The starting design is a 71-residue helical minibinder that lays its second and third helices against a winged helix-turn-helix domain-containing protein from Corynebacterium.

Target: MLLHISRDHPTPIPAQIAAGIRDAVATGALSPNDAIPSTRSLAEQLGVSRGSVVTAYDQLEGEGYLLTSQGAPTRIHPD

Starting design: MTAREQIRAIAEDLEAFARQYPDGSPQRAHVEYYAGEIREDLEEVGEEQAEEQLEDYRDLARNIVRRLRAQ

Modelled complex:
Amino acid sequence: MLLHISRDHPTPIPAQIAAGIRDAVATGALSPNDAIPSTRSLAEQLGVSRGSVVTAYDQLEGEGYLLTSQGAPTRIHPD
Amino acid sequence: MTAREQIRAIAEDLEAFARQYPDGSPQRAHVEYYAGEIREDLEEVGEEQAEEQLEDYRDLARNIVRRLRAQ
């Protein structure tokens, strides 16, 4: 997953992550039911705190973009 | 209290909040999932990293509770 984060931007890191994933869904780079990385894996990939990624994932799930499940990869919601 | 202790308390509060929902309900699963994420992160971070994340976790918990209570 290719996301770009700017640490000098006024937008908080969790909001940048959420916006990047929304944009990937809108452009078709992420499709319904695609697995996305764990919060640990994405935090390592982006060089950001895990708390920032967890916060973004909750926000996206609340907006209907993600579906989480214990013991399974987080996925782009089928709708 | 240290930041790590405050974040642990946030996870505990979310776990207690989740118990009002039935086992297997989507609301309970959602809250338990994110409480688990917090606990896993605590196993990996020290106090300095916890200090950097504390407000994010406070916002997370507040947003989860607000959103589920509005349903």

On binder helix 2, Glu37, Glu40, Asp41 and Glu44 gather around the target's Arg50 and Arg40, while His30 and Tyr34 face its acidic Asp58 and Glu61. Helix 3 runs from the target's Ser49 to Gly62. All structures and binding effects described here are computed, and none has been measured. Mutations are always in the binder, and each candidate is made from, and compared with, the best design so far, called the template.

We begin with p.Asp23Glu/p.Glu48Pro, in a loop and in helix 3, where neither original residue steadily touches the target. This candidate is a better predicted binder and becomes the template. The new residues make no steady contact either, so the contacts do not explain the gain.

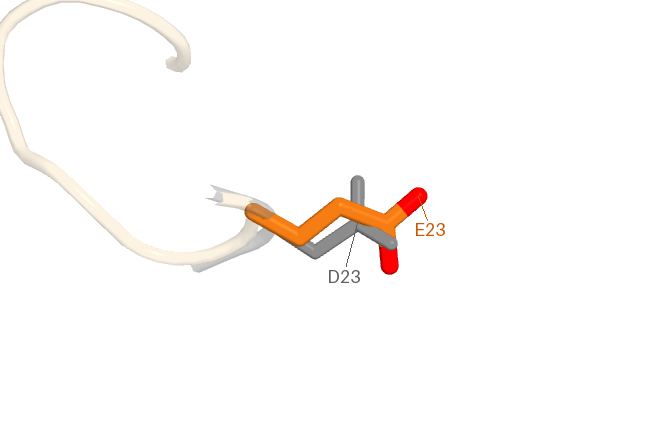
The p.Asp23Glu site, with no target residue close enough to draw; close-ups show old side chains in gray, new ones in orange and target residues in blue. Only one of the repeated predictions is pictured each time, with dashes for its possible hydrogen bonds; a bond that most other predictions lack is treated as absent in the text.

The mutation p.Tyr33Ser replaces a helix 2 ring that rests on the target's Thr68 and Ser69 and hydrogen-bonds to Thr74. It is predicted to impair binding severely. No reliable binding arrangement emerges, perhaps because serine is too short to reach that loop.

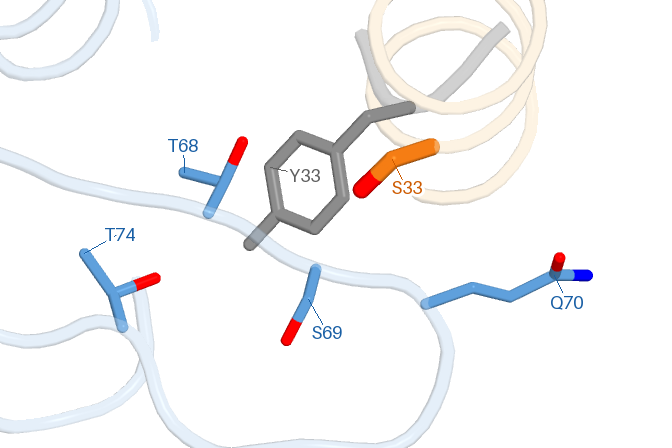
The p.Tyr33Ser site with target Thr68, Ser69, Gln70 and Thr74.

In p.Glu40Gln/p.Asp41Asn/p.Tyr57Arg, the two acids meet target Arg50, through a salt bridge and packing respectively, and binder Tyr57 lies on target Gly51. The combination is computed to be highly unfavorable, and the binder cannot be placed with confidence. Removing negative charge and adding positive charge near an arginine is a plausible cause.

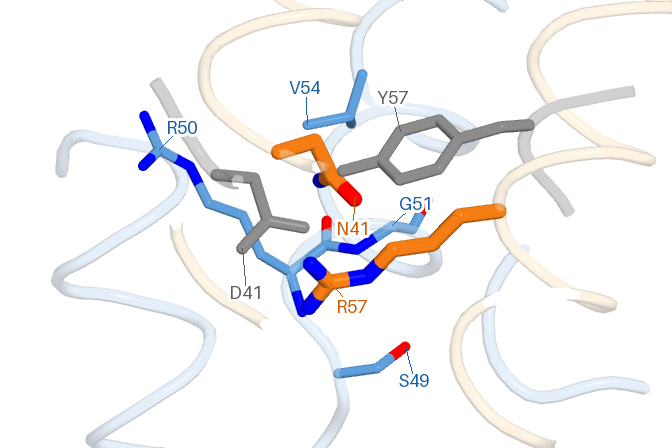
The p.Asp41Asn/p.Tyr57Arg changes, laid onto the earlier design's pose, with target Ser49, Arg50, Gly51 and Val54.

Now consider p.Tyr34Arg in helix 2. The tyrosine packs against the target's Val54, Tyr57 and Asp58, hydrogen-bonding to the backbone of the latter two and to Glu61. The candidate is a far better predicted binder and takes over as template. Arg34 packs on Asp58 and forms salt bridges with both Asp58 and Glu61, suggesting that this acidic patch prefers a complementary charge to a ring. Elsewhere, binder Gln53 gains a hydrogen bond to target Ser49, Leu60 reaches Val54, and Tyr33 leaves Ser69.

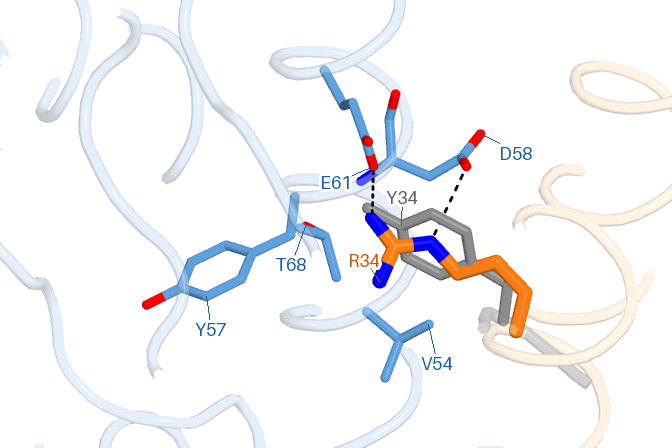
The p.Tyr34Arg site with target Val54, Tyr57, Asp58, Glu61 and Thr68.

The candidate p.Arg34Lys/p.Glu40Gln/p.Tyr57Phe alters that arginine, an acid now paired with target Arg40 and Arg50, and the ring over target Gly51. It is predicted to be strongly deleterious, and no dependable complex is found. Each exchange looks conservative, but together they may weaken both charged patches.

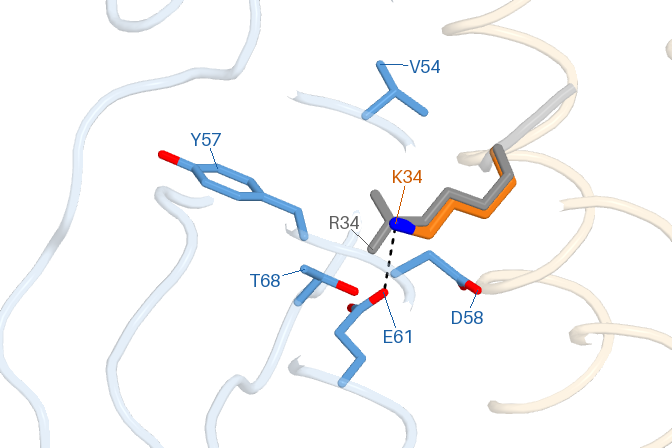
The p.Arg34Lys site with target Val54, Tyr57, Asp58, Glu61 and Thr68.

With p.Arg34Lys/p.Glu44His/p.Arg67His, all the original residues form salt bridges to the target: Arg34 to Asp58 and Glu61, Glu44 to Arg40, and Arg67, which also packs on Gly62, to Asp58. The result is a much poorer predicted binder. Lys34 still touches Asp58 but bridges only to Glu61, His44 offers Arg40 a hydrogen bond, and His67 has no steady partner. The lost charge pairing probably matters, though no single mutation can be blamed.

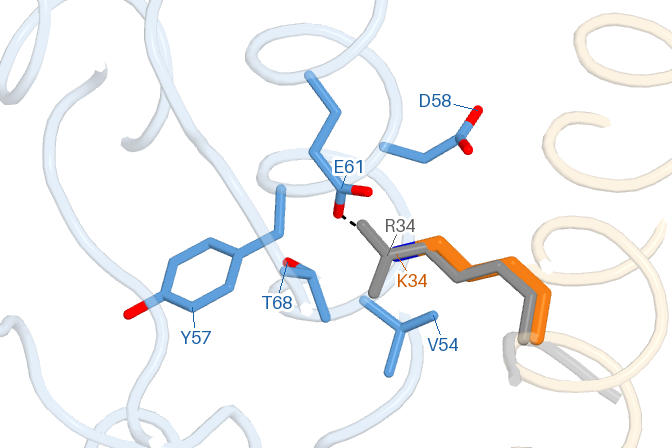
The p.Arg34Lys site in this candidate, with target Val54, Tyr57, Asp58, Glu61 and Thr68.

Taken alone, p.Glu44Phe exchanges the helix 2 partner of target Arg40 for an aromatic ring. This is predicted to impair binding. Phe44 finds no lasting contact, so the salt bridge appears to be lost with nothing in return.

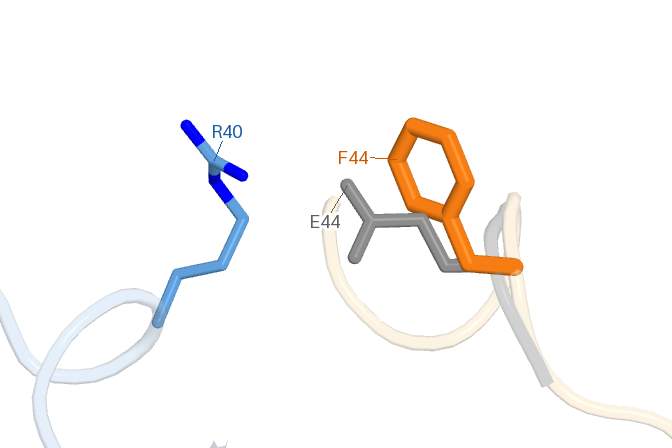
The p.Glu44Phe site with target Arg40.

The mutation p.Glu37Tyr concerns a helix 2 residue that hydrogen-bonds to target Thr39, pairs with Arg50 and packs on Val54. The change is computed to be very unfavorable, leaving no convincing bound arrangement. Tyrosine lacks the charge and may be too bulky here.

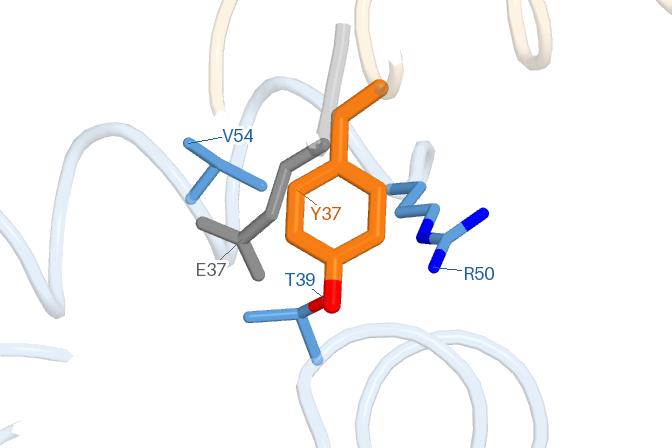
The p.Glu37Tyr site with target Thr39, Arg50 and Val54.

In p.Val31Ile, a helix 2 residue with no steady target contact grows by one carbon. The mutation is predicted to be neutral, and the template keeps valine. Isoleucine also stays off the target, which likely explains the indifference.

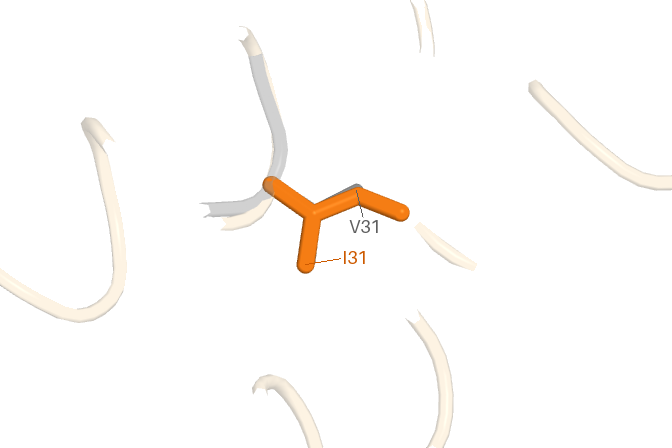
The p.Val31Ile site, with no target residue near enough to draw.

On helix 3, p.Asp59Thr replaces an acid that has no regular target partner. Predicted binding is essentially unchanged, and Asp59 stays. The threonine only grazes target Thr55, apparently too lightly to matter.

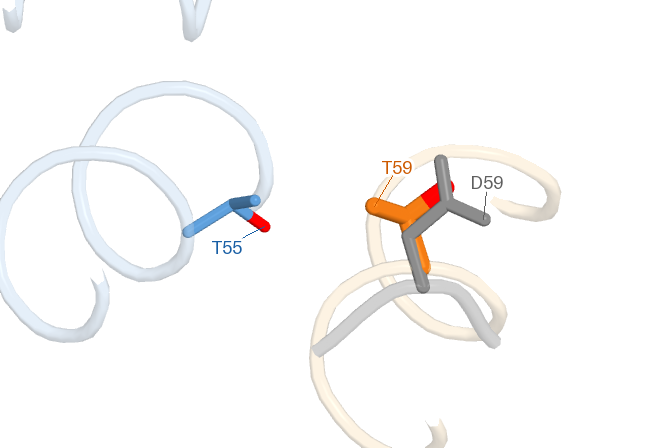
The p.Asp59Thr site with target Thr55.

The pair p.Glu44Gln/p.Arg67Asn puts amides in place of the residues bridging to target Arg40 and Asp58. It is predicted to impair binding greatly. Gln44 keeps a hydrogen bond to Arg40, Asn67 holds neither Asp58 nor Gly62, and binder Gln53 loses its bond to target Ser49. Neutral polar groups seem a poor substitute for these charges.

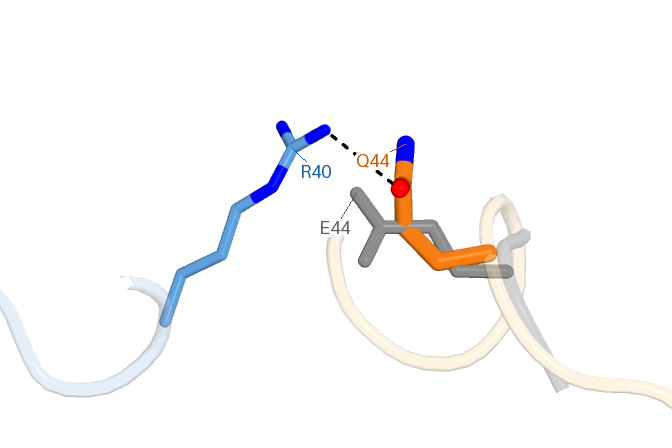
The p.Glu44Gln site with target Arg40.

In p.Gln6Arg/p.Glu43Ala/p.Gln53Ala, the first two residues, in helices 1 and 2, have no steady target contact, whereas Gln53 packs on and hydrogen-bonds to target Ser49 and the Gly51 backbone. The set is predicted to be beneficial, and all three mutations enter the template. Arg6 and Ala43 remain off the target and Ala53 merely brushes Ser49, but binder Asp56 now packs on target Gly51 and Ser52. A smaller residue 53 may let helix 3 settle closer, although its contribution is not isolated.

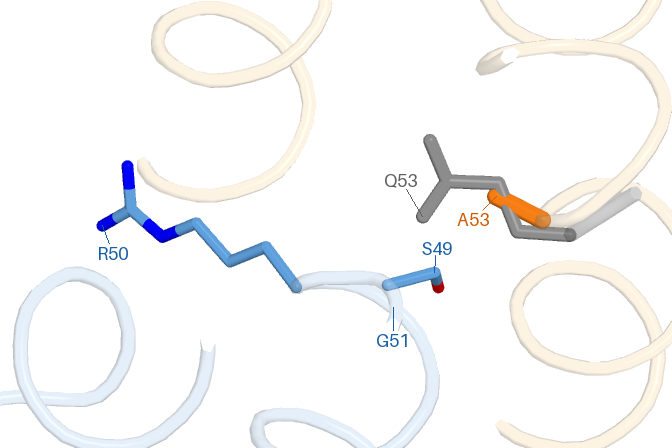
The p.Gln53Ala site with target Ser49, Arg50 and Gly51.

The candidate p.Glu52Asp/p.Tyr57Leu/p.Ile64Leu changes helix 3, where Glu52 has no steady partner, Tyr57 covers target Gly51 and Ile64 leans on Asp58. It is a far poorer predicted binder, with no trustworthy placement. Altered side-chain shapes may spoil the fit against the target helix.

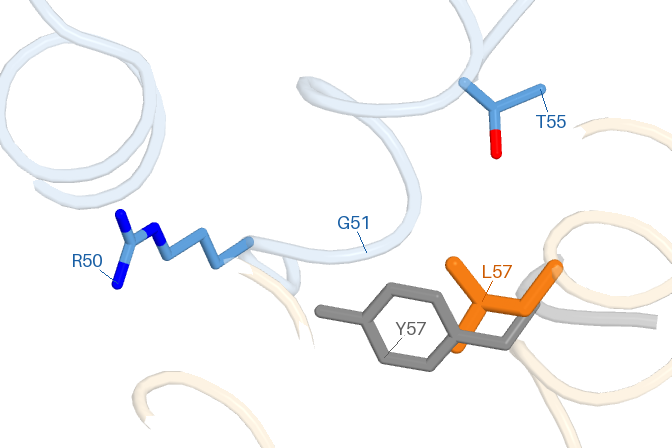
The p.Tyr57Leu site with target Arg50, Gly51 and Thr55.

Next, p.Glu52Trp/p.Tyr57Gln/p.Leu60Asn revisits the noncontacting Glu52 and the ring on target Gly51, and adds the leucine lying on Val54 and Asp58. This is predicted to be highly deleterious, and the binder's position becomes uncertain. Polar amides may be unable to replace the nonpolar packing.

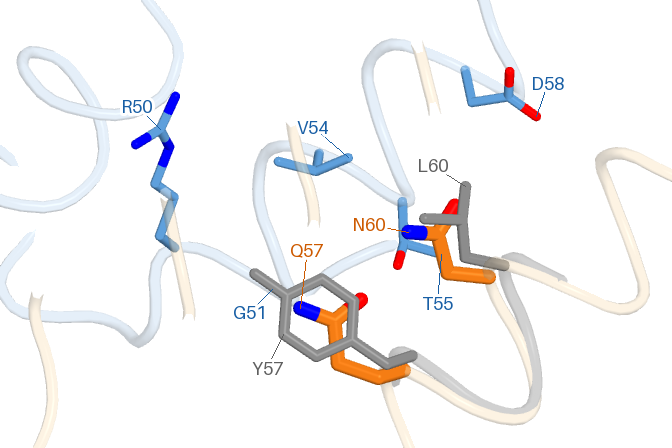
The p.Leu60Asn/p.Tyr57Gln changes, laid onto the earlier design's pose, with target Arg50, Gly51, Val54, Thr55 and Asp58.

By itself, p.Leu60Val shortens that side chain on target Val54 and Asp58 while keeping it hydrophobic. It is computed to be strongly unfavorable. Val60 touches Val54 and Thr55 but no longer Asp58. Binder Tyr57 moves onto target Val54, while Glu37 loses Val54 and Asp56 loses Pro14. Leucine's length and shape seem to set how the surrounding interface sits.

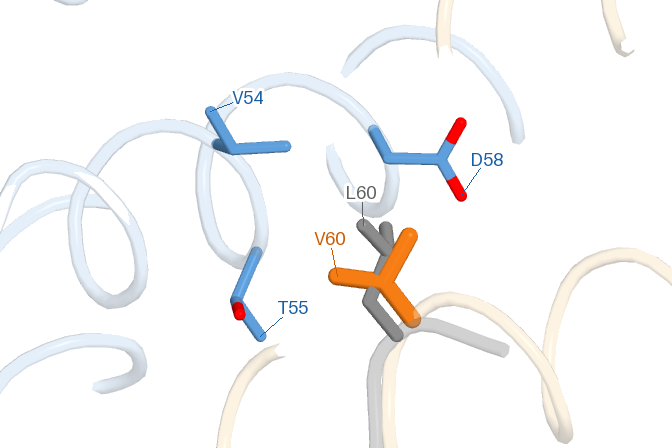
The p.Leu60Val site with target Val54, Thr55 and Asp58.

In p.Glu44Gln/p.Ala53Asn/p.Arg67Tyr, the original residues pair with target Arg40, brush Ser49, and engage Asp58 and Gly62, respectively. The trio is predicted to impair binding substantially. Asn53 hydrogen-bonds to Ser49 and the Gly51 backbone, but Gln44 and Tyr67 have no steady contacts. Binder Glu37 also loses its bridge to target Arg50, and Asp56 leaves Pro14 and Ser52. The new hydrogen bonds apparently cannot offset these losses.

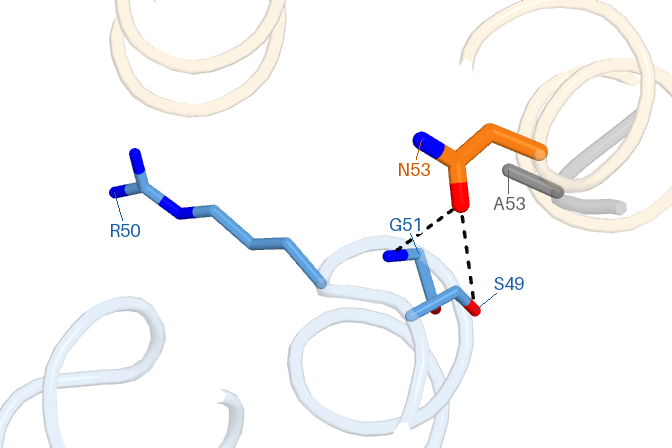
The p.Ala53Asn site with target Ser49, Arg50 and Gly51.

The pair p.Tyr33Asp/p.Glu44Asp replaces the ring now resting on target Thr68 and Gln70 and shortens the acid facing Arg40. It yields a much poorer predicted binder. Asp44 preserves the salt bridge, while Asp33 loses hold of the loop. Position 33 is therefore the likelier cause, consistent with the serine result.

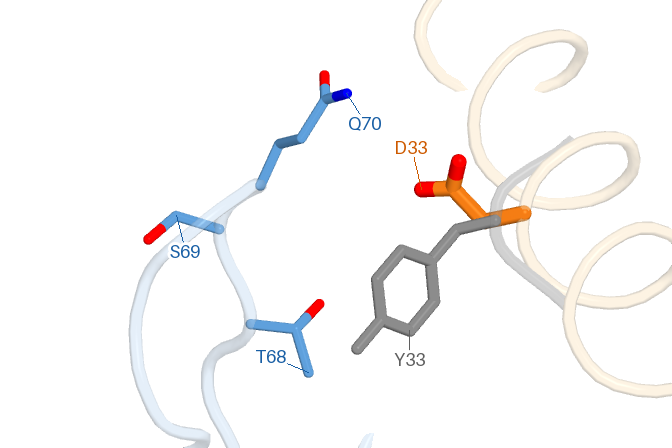
The p.Tyr33Asp site with target Thr68, Ser69 and Gln70.

With p.Ala53Val/p.Arg67Leu, hydrophobic branches replace the alanine beside target Ser49 and the arginine on Asp58 and Gly62. The pair is predicted to be severely deleterious, and no credible complex is obtained. Crowding at 53, loss of charge at 67, or both could be responsible.

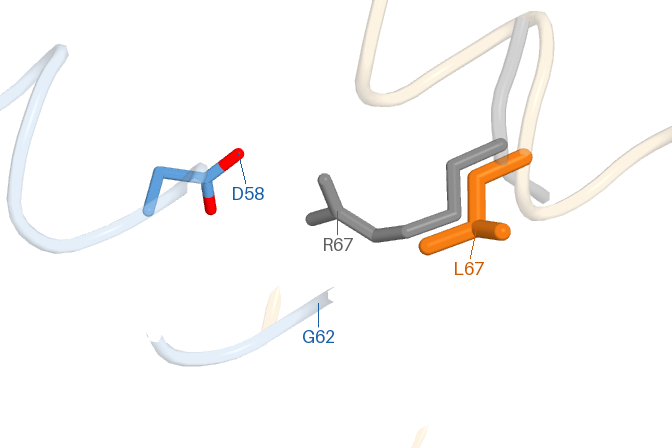
The p.Arg67Leu site with target Asp58 and Gly62.

The best design overall carries p.Gln6Arg/p.Asp23Glu/p.Tyr34Arg/p.Glu43Ala/p.Glu48Pro/p.Gln53Ala. It is a far better predicted binder than the starting design, and its interface is modelled with confidence.

Final design: MTARERIRAIAEDLEAFARQYPEGSPQRAHVEYRAGEIREDLAEVGEPQAEEALEDYRDLARNIVRRLRAQ

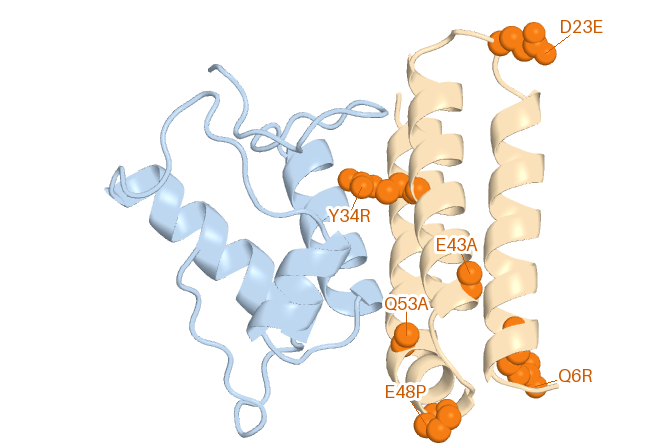
The whole final complex, with the target in pale blue, the binder in pale orange and the side chains that differ from the start as orange spheres.

The predictions favor a binder that matches both charged patches on this target. The target's Asp58 and Glu61 are best met by arginine at binder position 34, supported by Arg67 and a hydrogen bond from His30 to Asp58. Its Arg50 and Arg40 call for acids at binder positions 37, 40, 41 and 44. Single mutations support this at 34, 37 and 44, whereas 40, 41 and 67 change only in combinations.

Around those charges, the predictions favor shape: a large ring at binder position 33 against the target's Thr68 and Gln70, and leucine at 60 over Val54 and Asp58. Binder Tyr57 and Ile64 are worth retaining, on less direct evidence, as is a small residue at 53 alongside Asp56, which packs near target Gly51 and hydrogen-bonds to Ser52. Positions 31 and 59 tolerate the modest changes tried. For predicted binding, the things to avoid are neutralizing the salt bridges, shrinking residues 33 or 60, and assuming that a similar side chain will do the same job.